# Substitutions at the interface of a minibinder and a NADAR domain-containing protein

The target was a NADAR domain-containing protein from Didymodactylos carnosus.

Target sequence: MGGPGIIDGQPHTETDNFQKCSFKIKDIEYYSAENYFQAQKATNPQDHDRVRQSGCGADVWMAGSGIKLRPDWESVKVQVMYEGNKAKFDQNPNYAEQLKNSKGRVTFAVSSPFWNKWNGLIMERIRAEIRQNGKEDEETAKEIKAKMDKYKEEN

Starting minibinder: MTPTEQFVAYMAPRMSVEGLAAAYAKKNGLNVSSDDISPSLARDFERYLKEHPGLRHELVEFLMDR

Computed backbone of the complex, before any changes:
């Protein structure tokens, strides 16, 4: 879901799932975290390829909203959002530096209550994993991973 | 208007009737693609949307959690 997170009162474009920012997963290119997220809904390669190439932002959101959903979508959707964003930050050092240099909670208010919660947690997990600054980051990443594993187990 | 409300207001008139029909089906437990919506069903659903003026917004909100 689109729109930037807020960190210490400032909007952070690097946290915006709609922001154009290319990365690859298994040798397939995605033009934003949202492109990966929406394409992963697909039950077949045709829907996957059509959705991932449907622009960015609202366009890819709309393309993904109309396809048949993989049967396990509810259980995997939080993990899928993490996977795309992790690859995005791992492969885009400029955005990784912006996130690493930020301090405080990452809050979202631009999406649904569900995704405002999970996008915030996902960004805080990724920040901890790429920064790796001592025990605090290790505990933050482990705690959030456990919450995400529990969500998947329970859905 | 919140950013969430702005997105809903932006998307609701832009969603195709087929996309909204598929969303309605998904909301009711049927895993339907917009590609499965026949022209006759699309016409019937478009009429239904006119009879229920808040439904477009409701369906976009539903899709935001997906």

All structures and outcomes described here were computational predictions, and none was tested by experiment.

## The binder's first and fourth helices and central loop

The first step, T4M/V32N/S33Q/M64K, greatly diminished predicted binding relative to the starting design, which remained the baseline. Binder Thr4 had hydrogen-bonded to the backbone of target Ala109 and Ser111, and binder Ser33 to that of target Gly66, while binder Met64 had rested against target Met1, Ser111 and Ser112. The variant could not be placed reliably on the target, so its contacts were unknown and no single substitution could be blamed.

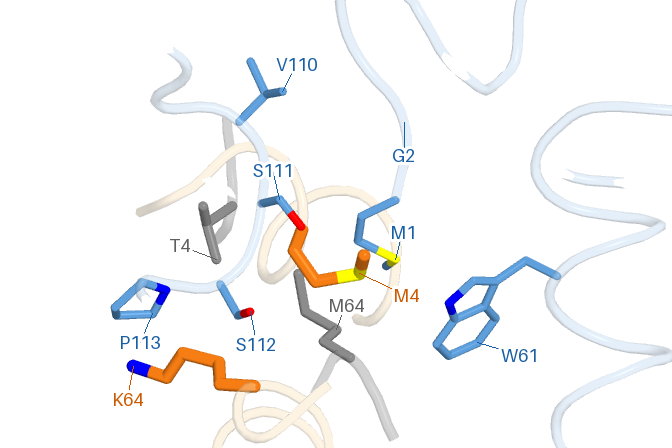
M64K and T4M laid onto the earlier design's pose near target Met1, Val110, Ser111 and Ser112, with old side chains in gray, new ones in orange and target residues in blue. The close-ups each come from a single predicted structure, whose polar contacts are dashed; a bond that most other predictions lack is treated as absent in the text.

F7K/D35L was predicted to bind far more loosely than the baseline. Binder Phe7 had packed against target Met1, Phe18 and Trp61, whereas lysine reached Met1 and Val110 and neither aromatic ring. Binder Leu35 removed a negative charge near target Asp47 and met target Arg50, but contacts with target Gly66 and Leu69 were lost elsewhere. Placing a charge in a hydrophobic patch was the likelier cause, although the two substitutions were not separated.

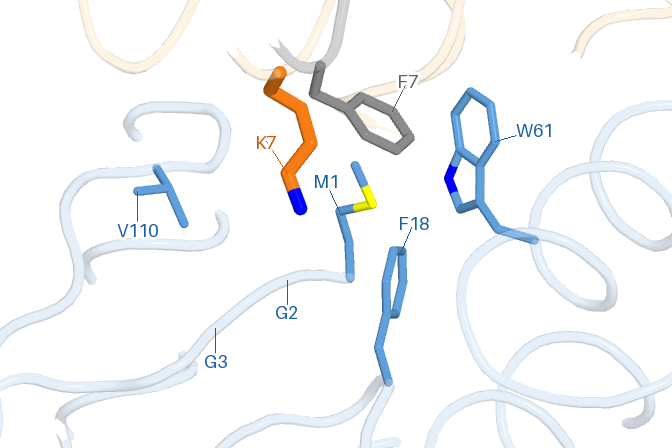
F7K beside target Met1, Phe18, Trp61 and Val110.

The Y10F/S33Q/L63F/M64V variant was expected to associate much less readily than the baseline. Binder Tyr10 had only grazed the target, but binder Leu63 had lain against target Trp61 and Ser65, and the contacts of binder Ser33 and Met64 were again at stake. A bulky ring next to a short, branched valine may have fitted poorly, but no dependable pose emerged to show this.

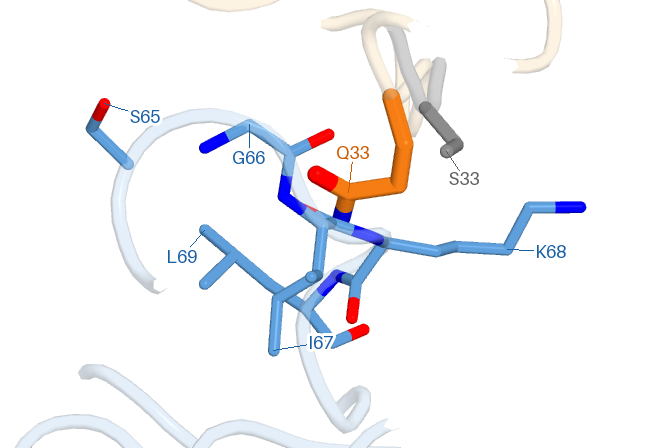
S33Q laid onto the earlier design's pose near target Gly66, Ile67 and Lys68.

## Around target Lys68 and Leu69

With N31D, predicted binding was diminished. Binder Asn31 had packed against target Lys68 and Leu69 and hydrogen-bonded to the Leu69 backbone. Aspartate kept that bond and the Lys68 contact, but neither it nor binder Lys26 now packed against Leu69. A negative charge beside a lysine might seem attractive, yet it apparently did not make up for the lost packing.

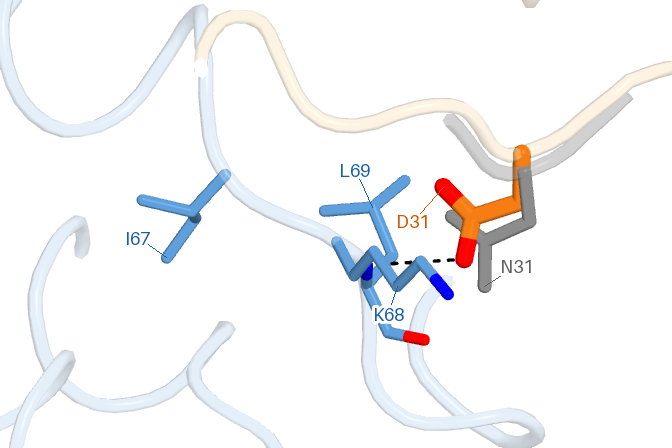
N31D beside target Ile67, Lys68 and Leu69.

N31S gave a modelled complex far looser than the baseline. The shorter serine only brushed target Lys68 and Leu69 and lacked the backbone hydrogen bond, and binder Thr4 also lost its bond to target Ala109. Together, the two variants suggested that reach mattered at binder position 31: aspartate, similar in size to asparagine, kept some contacts and suffered less than serine.

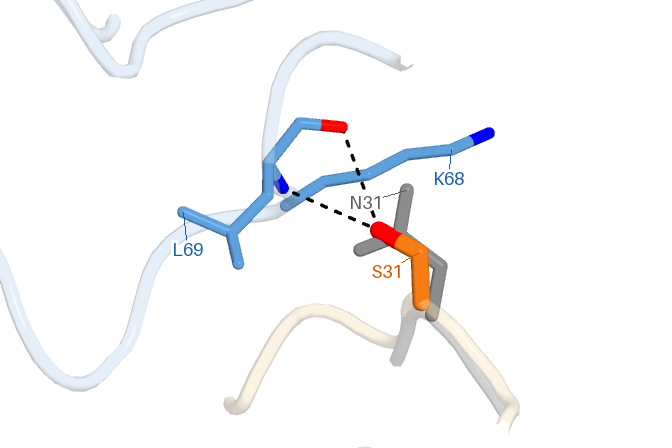
N31S beside target Lys68 and Leu69.

## The binder's first helix and C-terminus

T4V/Y10E/M15R/D35A sharply reduced predicted binding. Valine resembles threonine in shape but lacks the hydroxyl that probably tied binder Thr4 to the target backbone. The step also put charges at binder position 10, near target Ala58, and at position 15, where methionine had lain against target Met62. Without a reliable model of the complex, these effects could not be disentangled.

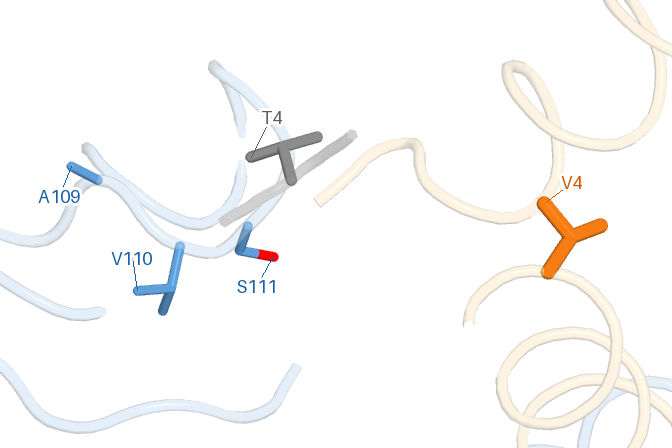
T4V laid onto the earlier design's pose near target Ala109, Val110 and Ser111.

R66Q enhanced predicted binding and became the new baseline. Binder Arg66 had formed a salt bridge with target Glu74 and, through its backbone, a hydrogen bond with target Trp73. Glutamine made neither in this model and instead leaned on target Leu69. The contacts did not readily explain the gain, but the salt bridge was evidently dispensable.

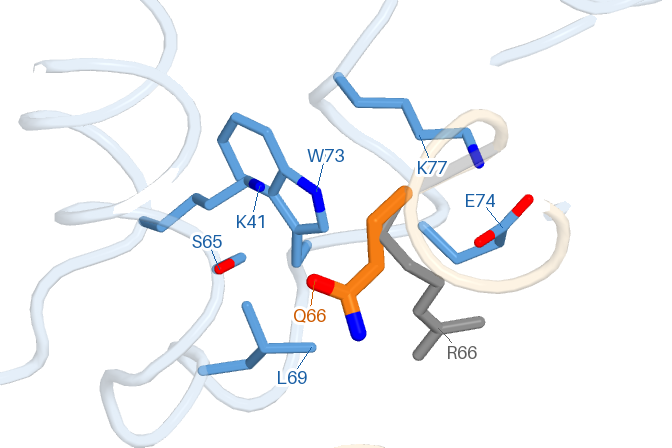
R66Q among target Leu69, Trp73, Glu74 and Lys77.

F7W/S33G was predicted to bind more tightly than this baseline, and both substitutions were carried forward with R66Q. Binder Trp7 kept the phenylalanine's contacts with target Met1, Phe18 and Trp61 and added Ala58. Binder Gly33 gave up the serine's hydrogen bond to target Gly66 and its packing against Ile67. The larger ring plausibly covered the hydrophobic patch more fully, although the backbone freedom of glycine could also have contributed.

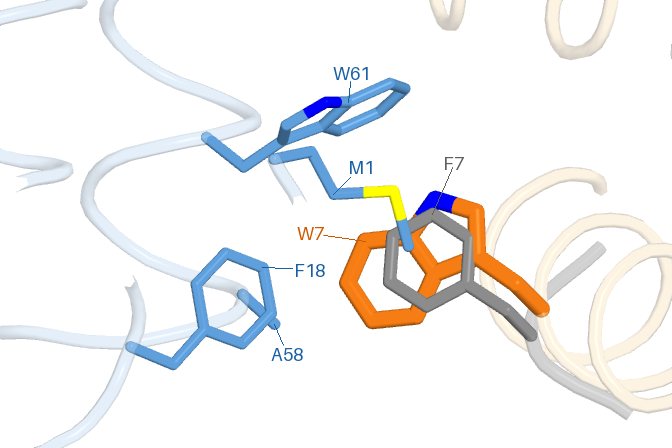
F7W among target Met1, Phe18, Ala58 and Trp61.

The M11R/R14Y/V32T/L63I variant was computed to associate far less readily than the baseline. Binder Arg14 and Val32 had been peripheral, but binder Met11 had covered target Trp61 and Met62, and binder Leu63 had also met Trp61. A charge at position 11 or altered branching at position 63 could have disturbed this nonpolar cluster, though the variant's placement was too uncertain to tell.

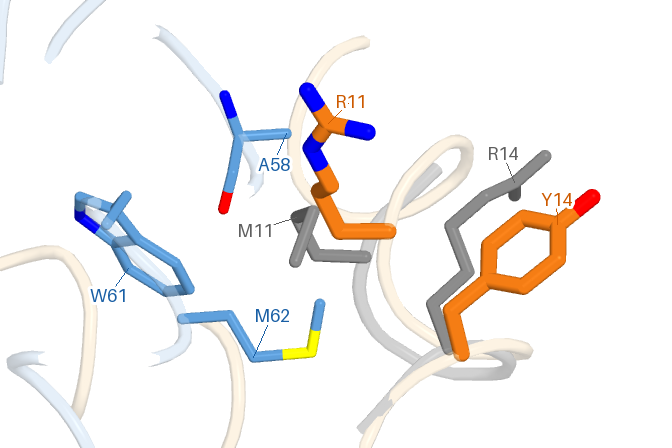
M11R and R14Y laid onto the earlier design's pose near target Ala58, Trp61 and Met62.

With P3V/W7L/V60L/Q66F, predicted binding fell steeply. Binder Leu7 made no lasting contact where tryptophan had spanned the hydrophobic patch, and binder Lys26 lost a hydrogen bond to target Ser65. Binder Val3 kept the proline's contact with target Val110, while binder Leu60 and Phe66 gained packing against target Trp61 and Leu69, respectively. These and other scattered gains seemed unable to replace the ring at position 7.

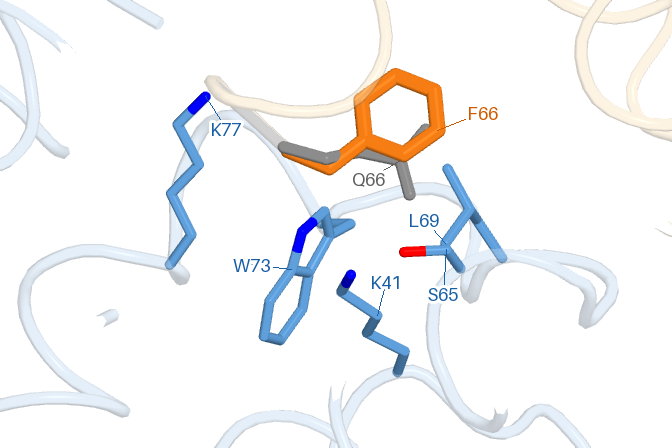
Q66F among target Lys41, Leu69, Trp73 and Lys77.

## The target surface from Trp61 to Leu69

K26R/D65E was about equal to the baseline in predicted affinity and was not kept. Like the lysine before it, binder Arg26 hydrogen-bonded to the backbone of target Ser65 and Ile67 and lay against Leu69, suggesting that either long, basic side chain could serve. Binder Glu65 lost the aspartate's hydrogen bond to target Ser112, but its backbone still bonded to target Lys77 and Trp115.

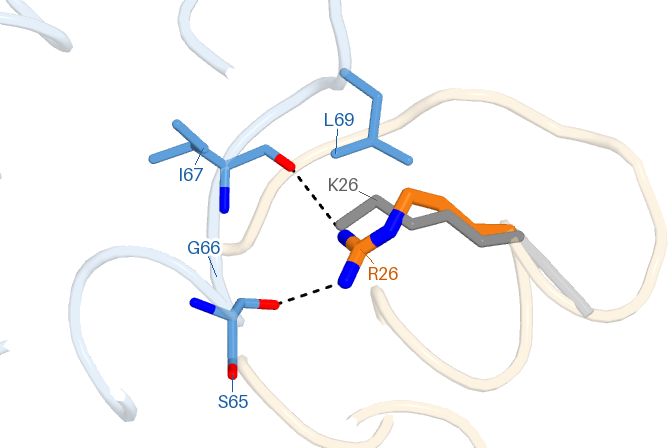
K26R beside target Ser65, Gly66, Ile67 and Leu69.

The M15F/V32R/V60M/L63R variant was expected to associate much less readily than the baseline. It replaced binder Met15, a partner of target Met62, and introduced a charge where binder Leu63 had packed against target Trp61. No trustworthy pose was found, as with both earlier variants that changed Leu63, although each of the three carried other substitutions too.

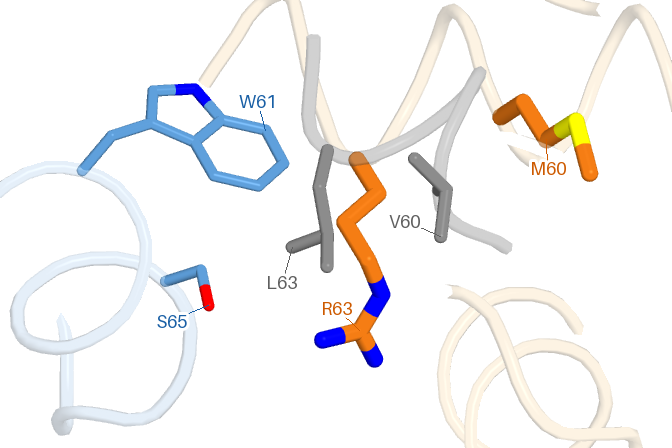
L63R and V60M near target Trp61 and Ser65.

Y10M/V60A weakened predicted binding. Binder Tyr10 had only skimmed target Ala58, and methionine found no consistent partner, while binder position 60 stayed at the margin of target Trp61. Elsewhere, binder Met64 lost contact with target Met1, and binder Met11 gained target Ala58. These small shifts offered no clear explanation for the decline.

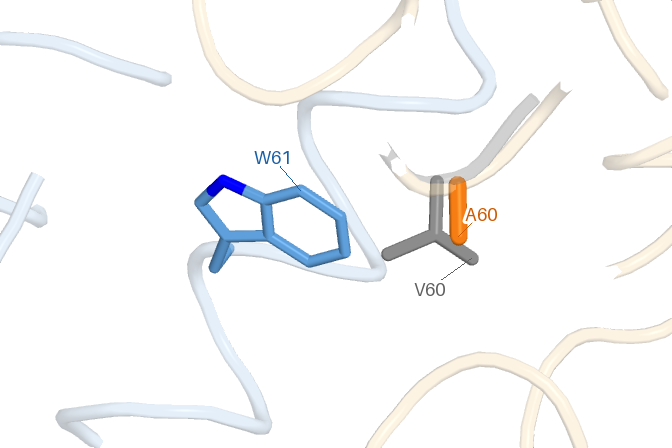
V60A beside target Trp61.

## The target's Ser111 loop and the binder's second helix

R14F/V32A/M64R/D65E was predicted to bind far more loosely than the baseline. Binder positions 14 and 32 remained marginal. Binder Arg64 lost the methionine's packing against target Ser112 but hydrogen-bonded to the backbone of Val110 and Ser111, and binder Asp36 gained a salt bridge with target Lys68. However, binder Trp7 lost target Met1 and Ala58, and binder Asn31 no longer packed against target Leu69. The new polar contacts appeared to be a poor exchange for that packing.

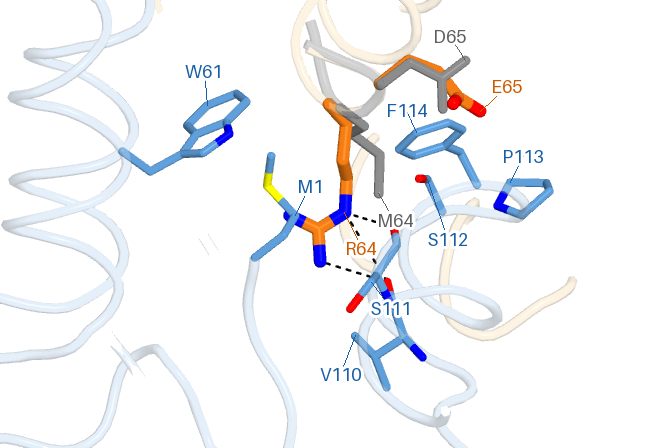
M64R and D65E near target Met1, Trp61, Val110, Ser111 and Ser112.

The variant with D65E alone was computed to associate about as readily as the baseline, which stayed unchanged. The hydrogen bond from binder position 65 to target Ser112 again disappeared, while the backbone of binder Met64 gained one to that serine. The bonds to target Lys77 and Trp115 persisted, and their reliance on the binder's backbone probably explained the tolerance.

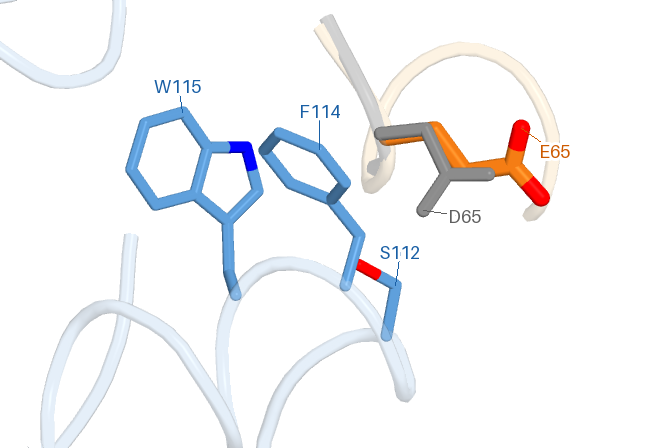
D65E beside target Ser112, Phe114 and Trp115.

K27R left predicted binding essentially preserved and was not adopted. Neither lysine nor arginine at binder position 27 made a sustained contact with the target, so an exchange that conserved the charge presumably had little to disturb.

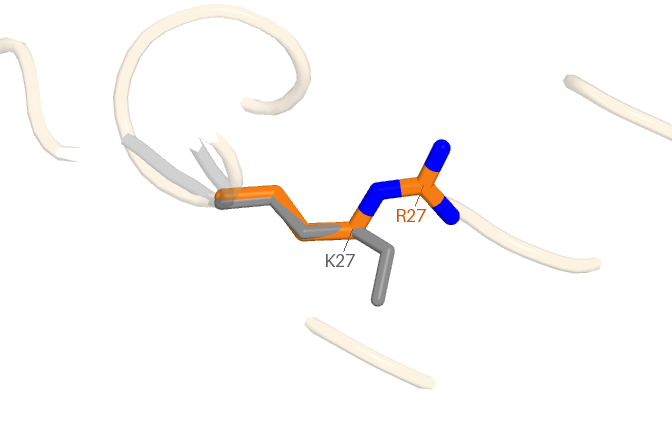
K27R, with no target residue near enough to be drawn.

M64K on its own gave a modelled complex far looser than the baseline. Binder Lys64 still touched target Met1 and Ser112 but lost the methionine's contact with Ser111. Because the two side chains are similarly long and flexible, the large penalty probably reflected the cost of partly burying a charge. That reading also fitted the earlier variants with lysine or arginine here, while the valine variant hinted that being nonpolar might not suffice.

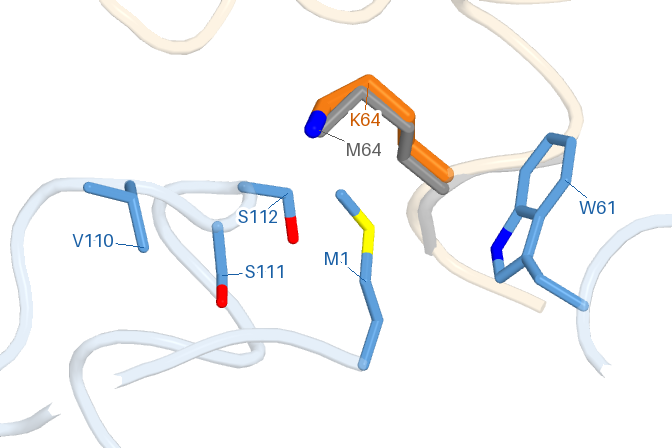
M64K among target Met1, Trp61, Ser111 and Ser112.

The T4Q/G19T/S34A/D65E variant was predicted to associate more readily than the baseline, and all four substitutions were kept. Binder Thr19 packed against target Ser65 and Gly66, where glycine had made no stable contact. Binder Gln4 traded a hydrogen bond to target Ser111 for packing, and binder Ala34 lost the serine's side-chain bond to target Gly66 but nestled against it and kept their backbone-to-backbone bond. Binder Met15 also gained target Trp61. Since D65E alone had been neutral, the benefit probably came from among the other three, with Thr19 a plausible but unproven source.

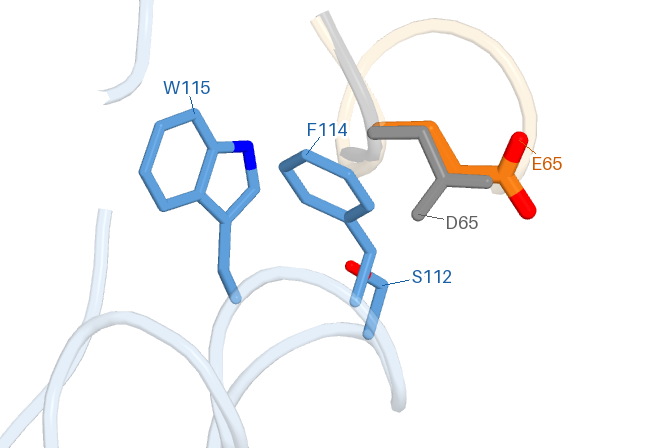
D65E near target Ser112, Phe114 and Trp115.

## The interface as a whole

The best design carried T4Q/F7W/G19T/S33G/S34A/D65E/R66Q. It was predicted to bind far better than the starting design, and its interface was modelled with confidence.

Final sequence: MTPQEQWVAYMAPRMSVETLAAAYAKKNGLNVGADDISPSLARDFERYLKEHPGLRHELVEFLMEQ

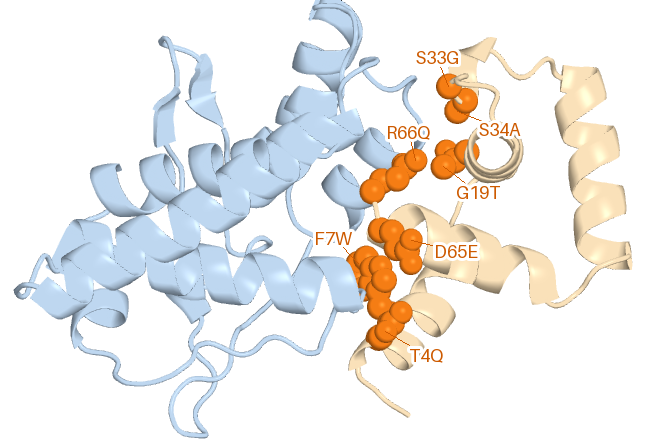
The whole final complex, with the target in pale blue, the binder in pale orange and side chains that differ from the start as orange spheres.

The predictions favored broad, uncharged cover of the hydrophobic surface formed by target Met1, Phe18, Ala58, Trp61 and Met62. The best binder supplied this with a large aromatic residue, tryptophan, at position 7, methionines at 11, 15 and 64, and leucine at 63. Only Met64 was probed by a single substitution, so the other preferences were inferred from combined changes.

Along target Ser65 to Leu69, the predictions favored hydrogen bonds to the target backbone together with close packing. On the binder, this meant asparagine at 31, lysine or arginine at 26 and, less certainly, threonine at 19 and small residues at 33 and 34. At the binder's C-terminus, either acidic residue served at 65, and glutamine was preferred to arginine at 66.

The changes to avoid, by the same predictions, were charges at binder positions 7, 11, 15, 63 and especially 64, loss of the ring at 7, and shortening or charging the side chain at 31. Additional salt bridges and hydrogen bonds did not rescue a design in which the hydrophobic packing had been eroded.